# Editing a minibinder against a fructose transporter IIA subunit

The surface this binder covers is a mostly helical patch on PTS fructose transporter subunit IIA from Mycoplasmatota, where hydrophobic side chains lie among arginines, a lysine and a histidine. The 94-residue minibinder meets it with its third and fourth helices and the loop between them.

Target: MTIHDLIHPGYIQLDLVAQTKMDVIDQMIDILHQHQAIDDIKGFKDDVLDRESISSTGIGFGIGIPHAKSTHVKIPSLIFAKSKEGVPFDSFDGKDAHLFFLIAMPEDGTNAHLKVLAMLSRKLMYEDYRQALFEAKTIEETLDLIYTMNY

Starting binder: SRELEKSKEKIKELINKIMKEGKVSEEDKEELLALAKDYLELAKKAKPSSEEEAKKLASIVEALEVLAEVIEEAPDDEIAIKFNARKALLAMNQ

Predicted starting complex, target first:
Amino acid sequence: MTIHDLIHPGYIQLDLVAQTKMDVIDQMIDILHQHQAIDDIKGFKDDVLDRESISSTGIGFGIGIPHAKSTHVKIPSLIFAKSKEGVPFDSFDGKDAHLFFLIAMPEDGTNAHLKVLAMLSRKLMYEDYRQALFEAKTIEETLDLIYTMNY
Amino acid sequence: SRELEKSKEKIKELINKIMKEGKVSEEDKEELLALAKDYLELAKKAKPSSEEEAKKLASIVEALEVLAEVIEEAPDDEIAIKFNARKALLAMNQ
């Protein structure tokens, strides 16, 4: 399984308009459902919110990484969205989040989600990479940047 | 458990040392990885007394699992190691 298996052109929202953490999560889950990656919106959302209740996935630097392992996930998926204005996301640094990665993994007894979390945290710590993602204007530019993540 | 708390304190001390250094030594990376793995093994045996304590433990476990993965896959990426070490420290201090 590679990053190319997880994220596709339809999984990218370049101009997310959202006011709350819940609004971000809802819109990103809708993308999963539209692509048949999940079979139950409410069930998957409950799993994402259960994970979020452990600790915020607003990791600072303008980044949110909502995620869950769930029996409702049919296709392992990574969704990317960005918000020009930013969204309150209960981030560790108290700032709004602008770049969002939603990780949806099946309950298959593996820890594949840890590899994705580690890869994202590694790349997203570099300011030039974050700025490039924020400034990318097309789905193709965005995918090219995301596909540079080693997995 | 007493062993789990001692393991947590060793990790916190090493992370605090690492955050003050201009670079992360190979010895500190190896020690941090070993301490993280020790904690994770102890955590498998833990029996949290409440749902709140289970969530705190789960938060620390996930942070250390990611930190260990970063050290193993990208040992030369000091920025990623320090970031994930700081995240683990925050989870331990909640």

Every structure and outcome here is a computed prediction, not a laboratory measurement. Each candidate edits the incumbent, the best binder so far, and is compared with it.

## p.Ile79Pro

Q: After p.Ile79Pro, is the binder predicted to bind more or less avidly?

A: More avidly, it seems. Ile79 rests against target Met125, while proline only grazes Met125 and Tyr126. These contacts hardly explain the gain, but proline may suit this position at the start of helix 4. The edit is kept.

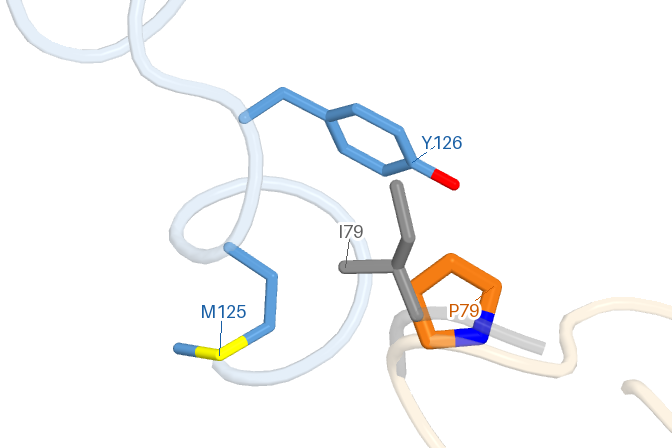
The p.Ile79Pro edit near target Met125 and Tyr126, with the old side chain gray, the new one orange and target residues blue. These views use one predicted model apiece and draw its polar contacts as dashes; the description keeps to bonds found in a majority of the models.

## p.Ser59Met

Q: What happens to predicted affinity with p.Ser59Met?

A: It falls sharply. Ser59, in helix 3, skims target Ile54 and Ser55. Methionine presses against both, and binder Lys55 loses target Ser53. The extra bulk may crowd this edge.

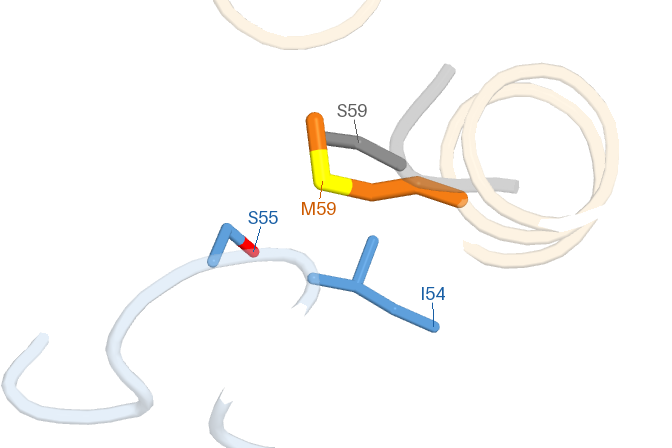
The p.Ser59Met edit beside target Ile54 and Ser55.

## p.Pro79Ala and p.Phe83Ile

Q: Would the binder be expected to bind better or worse after p.Pro79Ala and p.Phe83Ile?

A: Much worse, apparently. Ala79 contacts target Met125. On helix 4, Phe83 spans target Ile59, Phe61, Ser121 and Met125, but isoleucine retains only Phe61. Losing the ring is a plausible cause, though the edits come together.

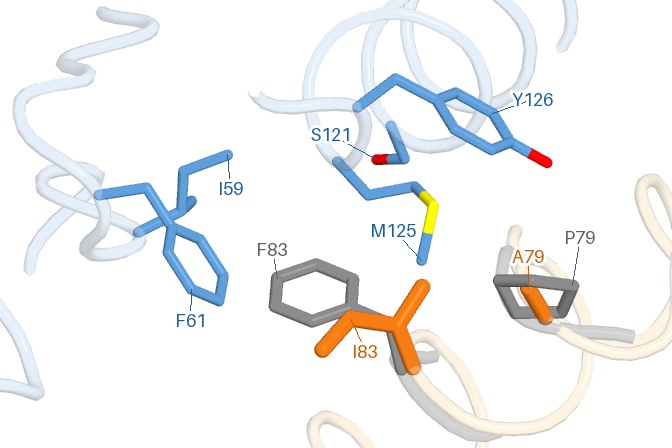
The p.Pro79Ala and p.Phe83Ile edits with target Ile59, Phe61, Ser121, Met125 and Tyr126.

## p.Phe83Leu

Q: Would p.Phe83Leu disrupt predicted binding?

A: Yes, severely. Leucine keeps target Met125 and reaches Phe92, but gives up Ile59, Phe61 and Ser121. This lone edit suggests that hydrophobicity is not enough, and that the site needs the breadth of a flat ring.

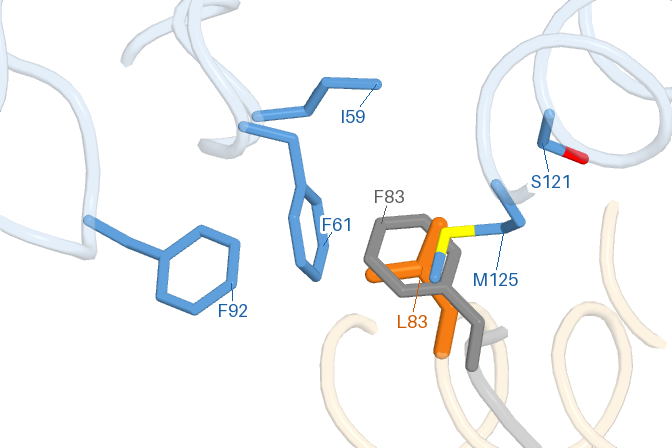
The p.Phe83Leu edit among target Ile59, Phe61, Phe92, Ser121 and Met125.

## p.Glu65Leu and p.Ala80His

Q: Is the candidate with p.Glu65Leu and p.Ala80His expected to bind less well than the incumbent?

A: Yes, far weaker binding is predicted. Binder Glu65 normally lies against target Leu114, and binder Ala80 against target Arg122. Histidine may be too large there, but the candidate cannot be placed reliably, so the cause stays open.

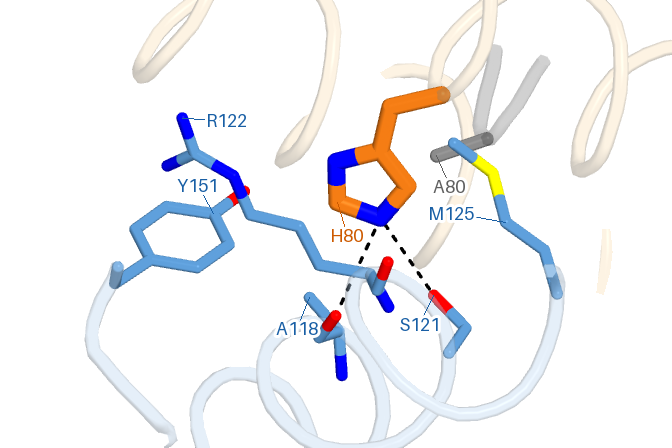
The p.Ala80His edit near target Ala118, Ser121, Arg122 and Met125.

## p.Glu69Pro and p.Asn84Asp

Q: True or false: p.Glu69Pro and p.Asn84Asp strengthen predicted binding.

A: False; predicted binding gets much weaker, with no dependable docking. In the incumbent, Glu69 forms a salt bridge with target Lys115, and Asn84 hydrogen-bonds to target Ser121. Proline could distort helix 3, while aspartate removes a hydrogen-bond donor.

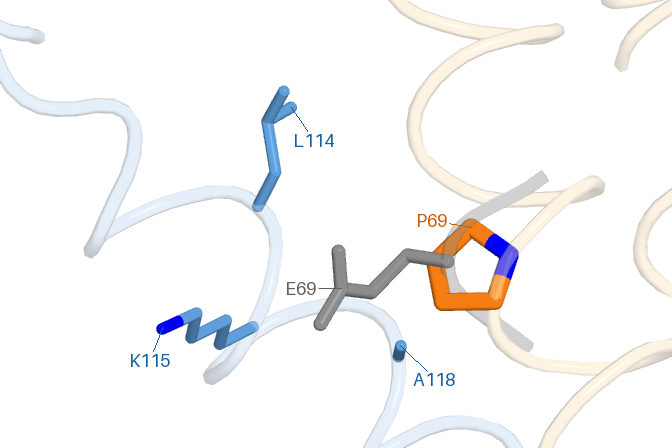
The p.Glu69Pro edit facing target Leu114, Lys115 and Ala118.

## p.Glu65Leu and p.Asp77Val

Q: After p.Glu65Leu and p.Asp77Val, is modelled binding more or less avid?

A: Far less avid, and the pose is uncertain. Valine cannot reproduce the loop aspartate's salt bridge to target Arg122 or its hydrogen bond to Tyr126. However, p.Glu65Leu now features in both this setback and an earlier one, so it may contribute.

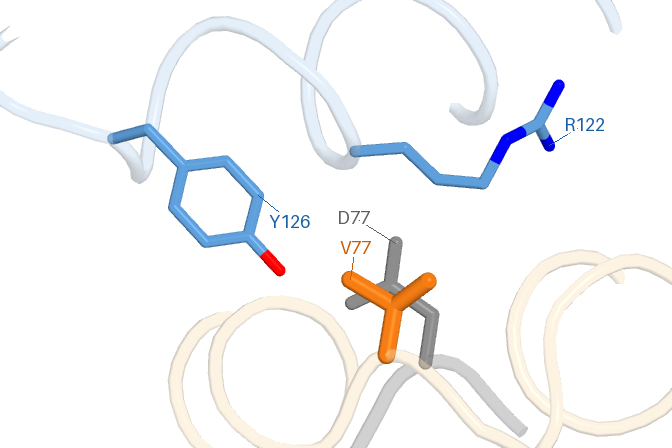
The p.Asp77Val edit near target Arg122 and Tyr126.

## p.Glu62Lys and p.Ala74Gln

Q: What happens to computed affinity with p.Glu62Lys and p.Ala74Gln?

A: It drops steeply, and no convincing complex emerges. Binder Glu62, in helix 3, makes a salt bridge with target Arg51 and a hydrogen bond with His67, so lysine would probably bring repulsion. Glutamine also enlarges a loop residue touching target Arg122.

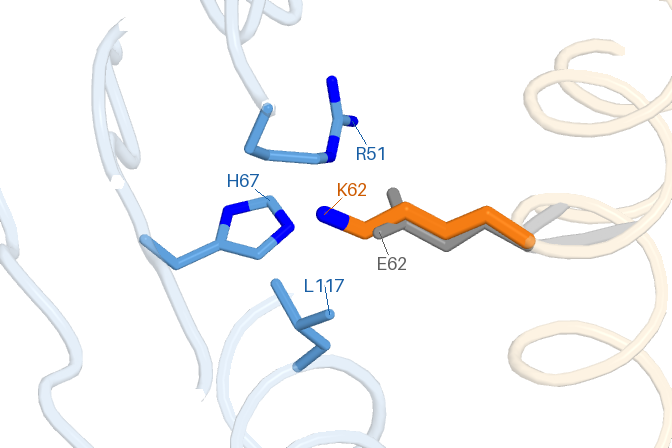
The p.Glu62Lys edit, laid onto the earlier design's pose, with target Arg51, His67 and Leu117.

## p.Glu62Gln

Q: Is the binder predicted to bind better or worse after p.Glu62Gln?

A: Much worse. Glutamine has nearly glutamate's shape and keeps the hydrogen bond to target His67, but the Arg51 salt bridge disappears. That points to the negative charge as important.

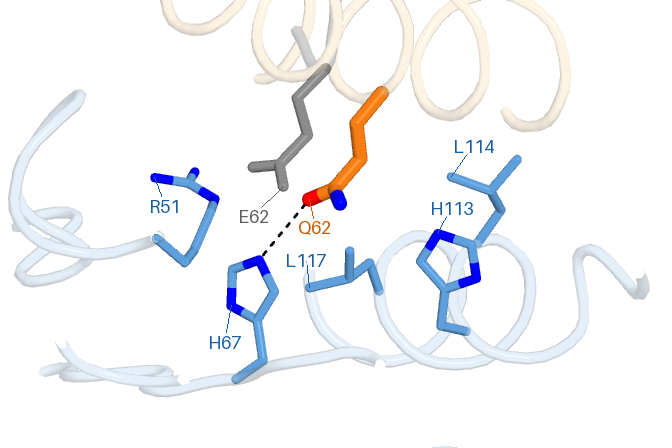
The p.Glu62Gln edit with target Arg51, His67 and their neighbors.

## p.Glu69Trp

Q: Would p.Glu69Trp disrupt modelled binding?

A: Yes, badly. Tryptophan still touches target Lys115 but loses the salt bridge and the contact with Ala118. Binder Glu73 also loses its bridge to target Lys115. The large ring may fit poorly against this helix.

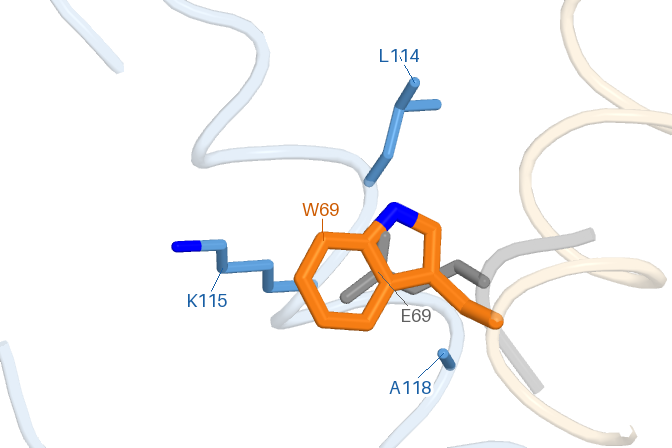
The p.Glu69Trp edit facing target Leu114, Lys115 and Ala118.

## p.Glu69Ile and p.Leu90Tyr

Q: Is the candidate with p.Glu69Ile and p.Leu90Tyr expected to bind less well than the incumbent?

A: No; better binding is predicted. Ile69 gives up the salt bridge but nestles against target Leu114, Lys115 and Ala118, suggesting that fit can outweigh charge here. On helix 4, Tyr90 meets target Phe92, where leucine had no consistent partner. Either edit could be responsible, and both are kept.

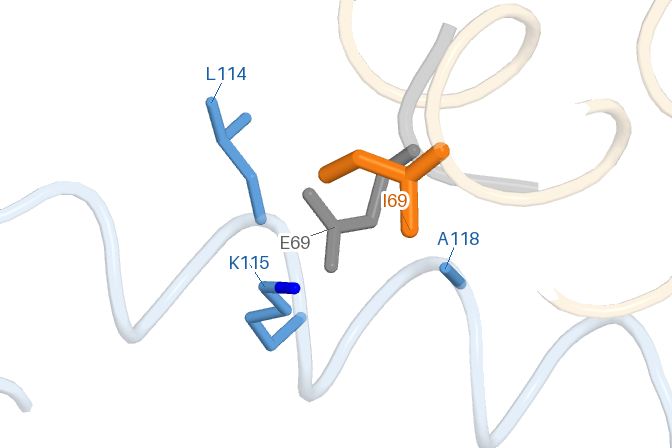
The p.Glu69Ile edit facing target Leu114, Lys115 and Ala118.

## p.Asp77Gln and p.Pro79Leu

Q: True or false: p.Asp77Gln and p.Pro79Leu strengthen predicted binding.

A: False; it is essentially unchanged. Gln77 loses the bridge to target Arg122 but still hydrogen-bonds to Tyr126, which Leu79 touches just as proline does. The bridge looks dispensable, unless the edits offset each other. The incumbent stays.

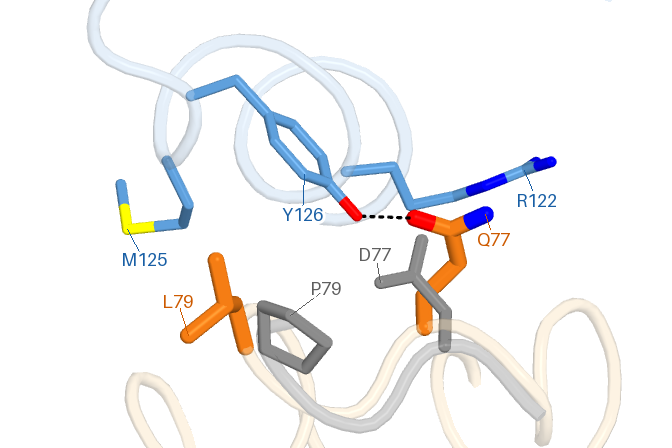
The p.Asp77Gln and p.Pro79Leu edits near target Arg122, Met125 and Tyr126.

## p.Glu62Asp and p.Phe83Ile

Q: After p.Glu62Asp and p.Phe83Ile, is predicted binding more or less avid?

A: Far less avid, it seems. Asp62 keeps the charge but, perhaps too short, misses target Arg51 and His67 and touches Leu114 instead. Ile83 retains only target Met125. Either loss could account for the result.

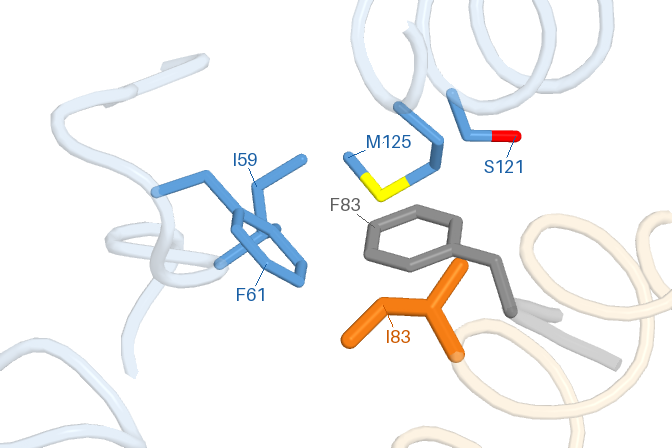
The p.Phe83Ile edit among target Ile59, Phe61, Ser121 and Met125.

## p.Glu62His and p.Ala74Glu

Q: What happens to expected affinity with p.Glu62His and p.Ala74Glu?

A: It falls a long way, with no trustworthy pose. Histidine lacks the negative charge that pairs with target Arg51. Glu74 might seem to suit target Arg122, but its own effect cannot be separated out.

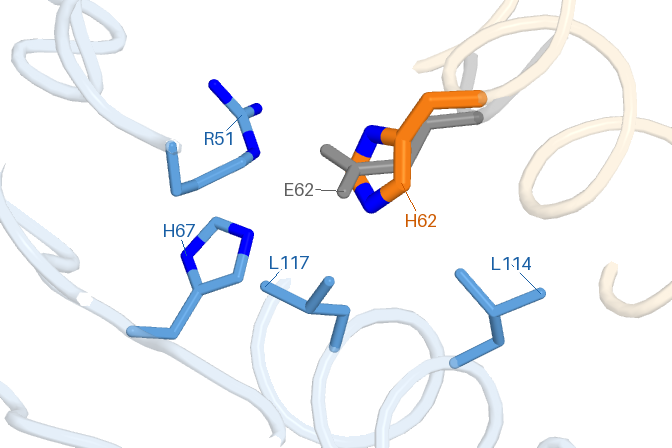
The p.Glu62His edit with target Arg51, His67, Leu114 and Leu117.

## p.Lys55Glu and p.Glu65Ala

Q: Would the binder be expected to bind better or worse after p.Lys55Glu and p.Glu65Ala?

A: Far worse, and its placement is unresolved. Binder Lys55 hydrogen-bonds to target Ser53 and leans on Ile54, and glutamate reverses its charge. Alanine shortens the side chain that meets target Leu114. Both edits therefore put helix 3 contacts at risk.

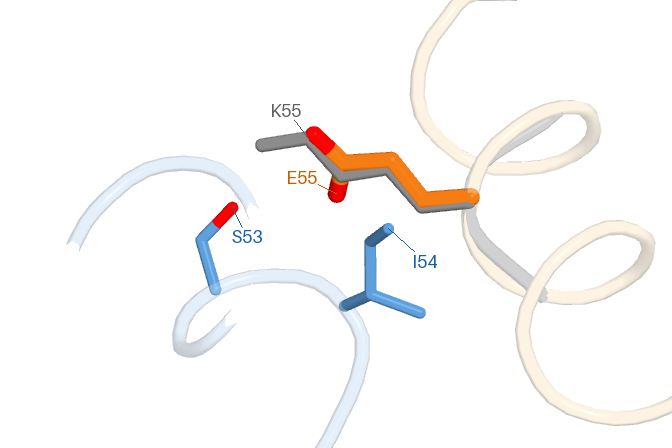
The p.Lys55Glu edit, laid onto the earlier design's pose, beside target Ser53 and Ile54.

## p.Ala80Met

Q: Would p.Ala80Met disrupt predicted binding?

A: Yes, greatly. Methionine keeps alanine's contact with target Arg122 and adds Ala118, but binder Ile69 and Ala74 lose their contacts with Ala118 and Arg122, respectively. The longer side chain seems to wedge its neighbors away.

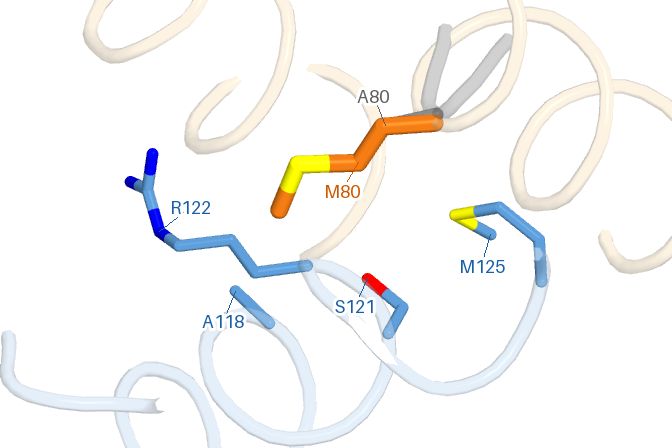
The p.Ala80Met edit near target Ala118, Ser121, Arg122 and Met125.

## p.Ala80Gly and p.Ala91Glu

Q: Is the candidate with p.Ala80Gly and p.Ala91Glu expected to bind less well than the incumbent?

A: No; it is predicted to bind better. Gly80 only brushes target Ser121, Arg122 and Met125, and Glu91 grazes target Ser55, which alanine did not steadily reach. Target Arg122 changes partners, leaving binder Ala74 and Asp77 to touch Val70 and form salt bridges with Glu73 and Glu78. Glycine may make room for this, though neither edit is tested alone. Both are kept.

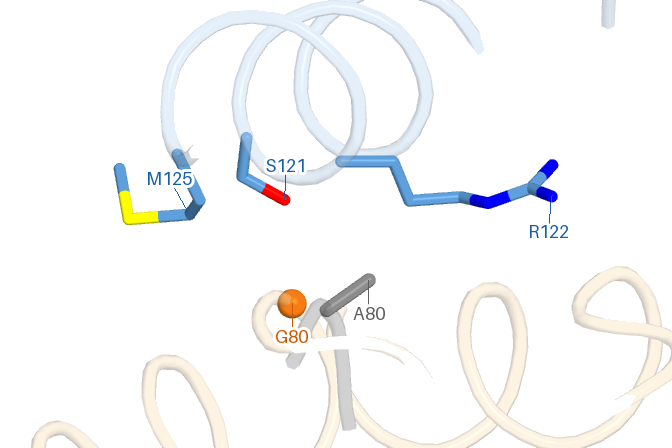
The p.Ala80Gly edit near target Ser121, Arg122 and Met125.

## p.Ser59Arg and p.Val70Gln

Q: True or false: p.Ser59Arg and p.Val70Gln strengthen predicted binding.

A: False; modelled binding gets much weaker. Arg59 hydrogen-bonds to the backbone of target Ile54, but binder Lys55 loses target Ser53 and Ile54, again suggesting crowding. Polar Gln70 only skims target Ala118 and Arg122, where valine sits snugly. Both edits may contribute.

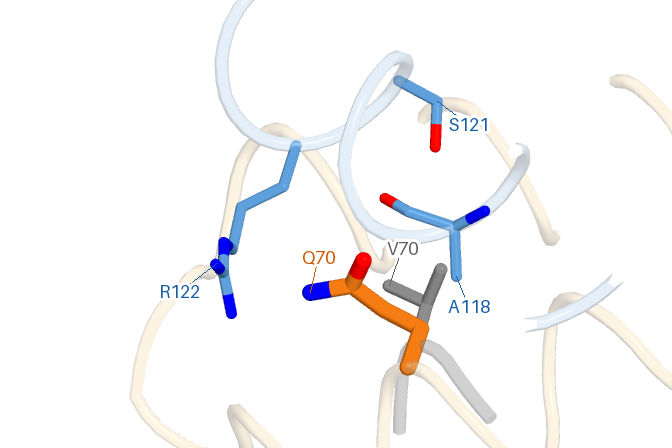
The p.Val70Gln edit near target Ala118, Ser121 and Arg122.

## What this target wants

The best design carries p.Glu69Ile, p.Ile79Pro, p.Ala80Gly, p.Leu90Tyr and p.Ala91Glu. It is predicted to bind far better than the starting binder, with a confidently modelled interface.

Final binder: SRELEKSKEKIKELINKIMKEGKVSEEDKEELLALAKDYLELAKKAKPSSEEEAKKLASIVEALEVLAIVIEEAPDDEPGIKFNARKALYEMNQ

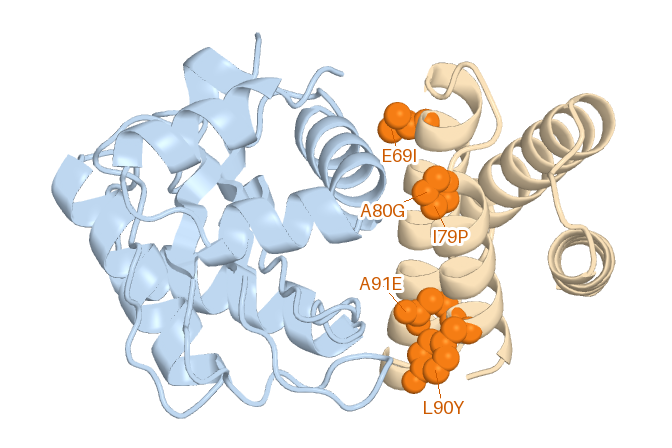
The final complex, with the target pale blue, the binder pale orange and side chains that differ from the start as orange spheres.

The predictions favor two anchors on the binder. Glu62 supplies negative charge and the reach to meet target Arg51 and His67, while Phe83 spreads an aromatic ring across target Ile59, Phe61, Ser121 and Met125. Every candidate that replaces either fares far worse.

Along helix 3, they favor compact hydrophobic side chains at 66, 69 and 70 against the target helix running from Leu114 to Arg122, with Glu73 and the loop's Glu78 pairing with that arginine. Binder Lys55, Glu65 and Asn84 are worth retaining, although none is edited alone. Proline suits position 79, and Tyr90 against target Phe92 belongs to a favored pair of edits.

The main thing to avoid is bulk in tight places. The predictions favor small residues at binder positions 59 and 80 and disfavor tryptophan at 69. A larger side chain can gain contacts of its own while costing its neighbors theirs.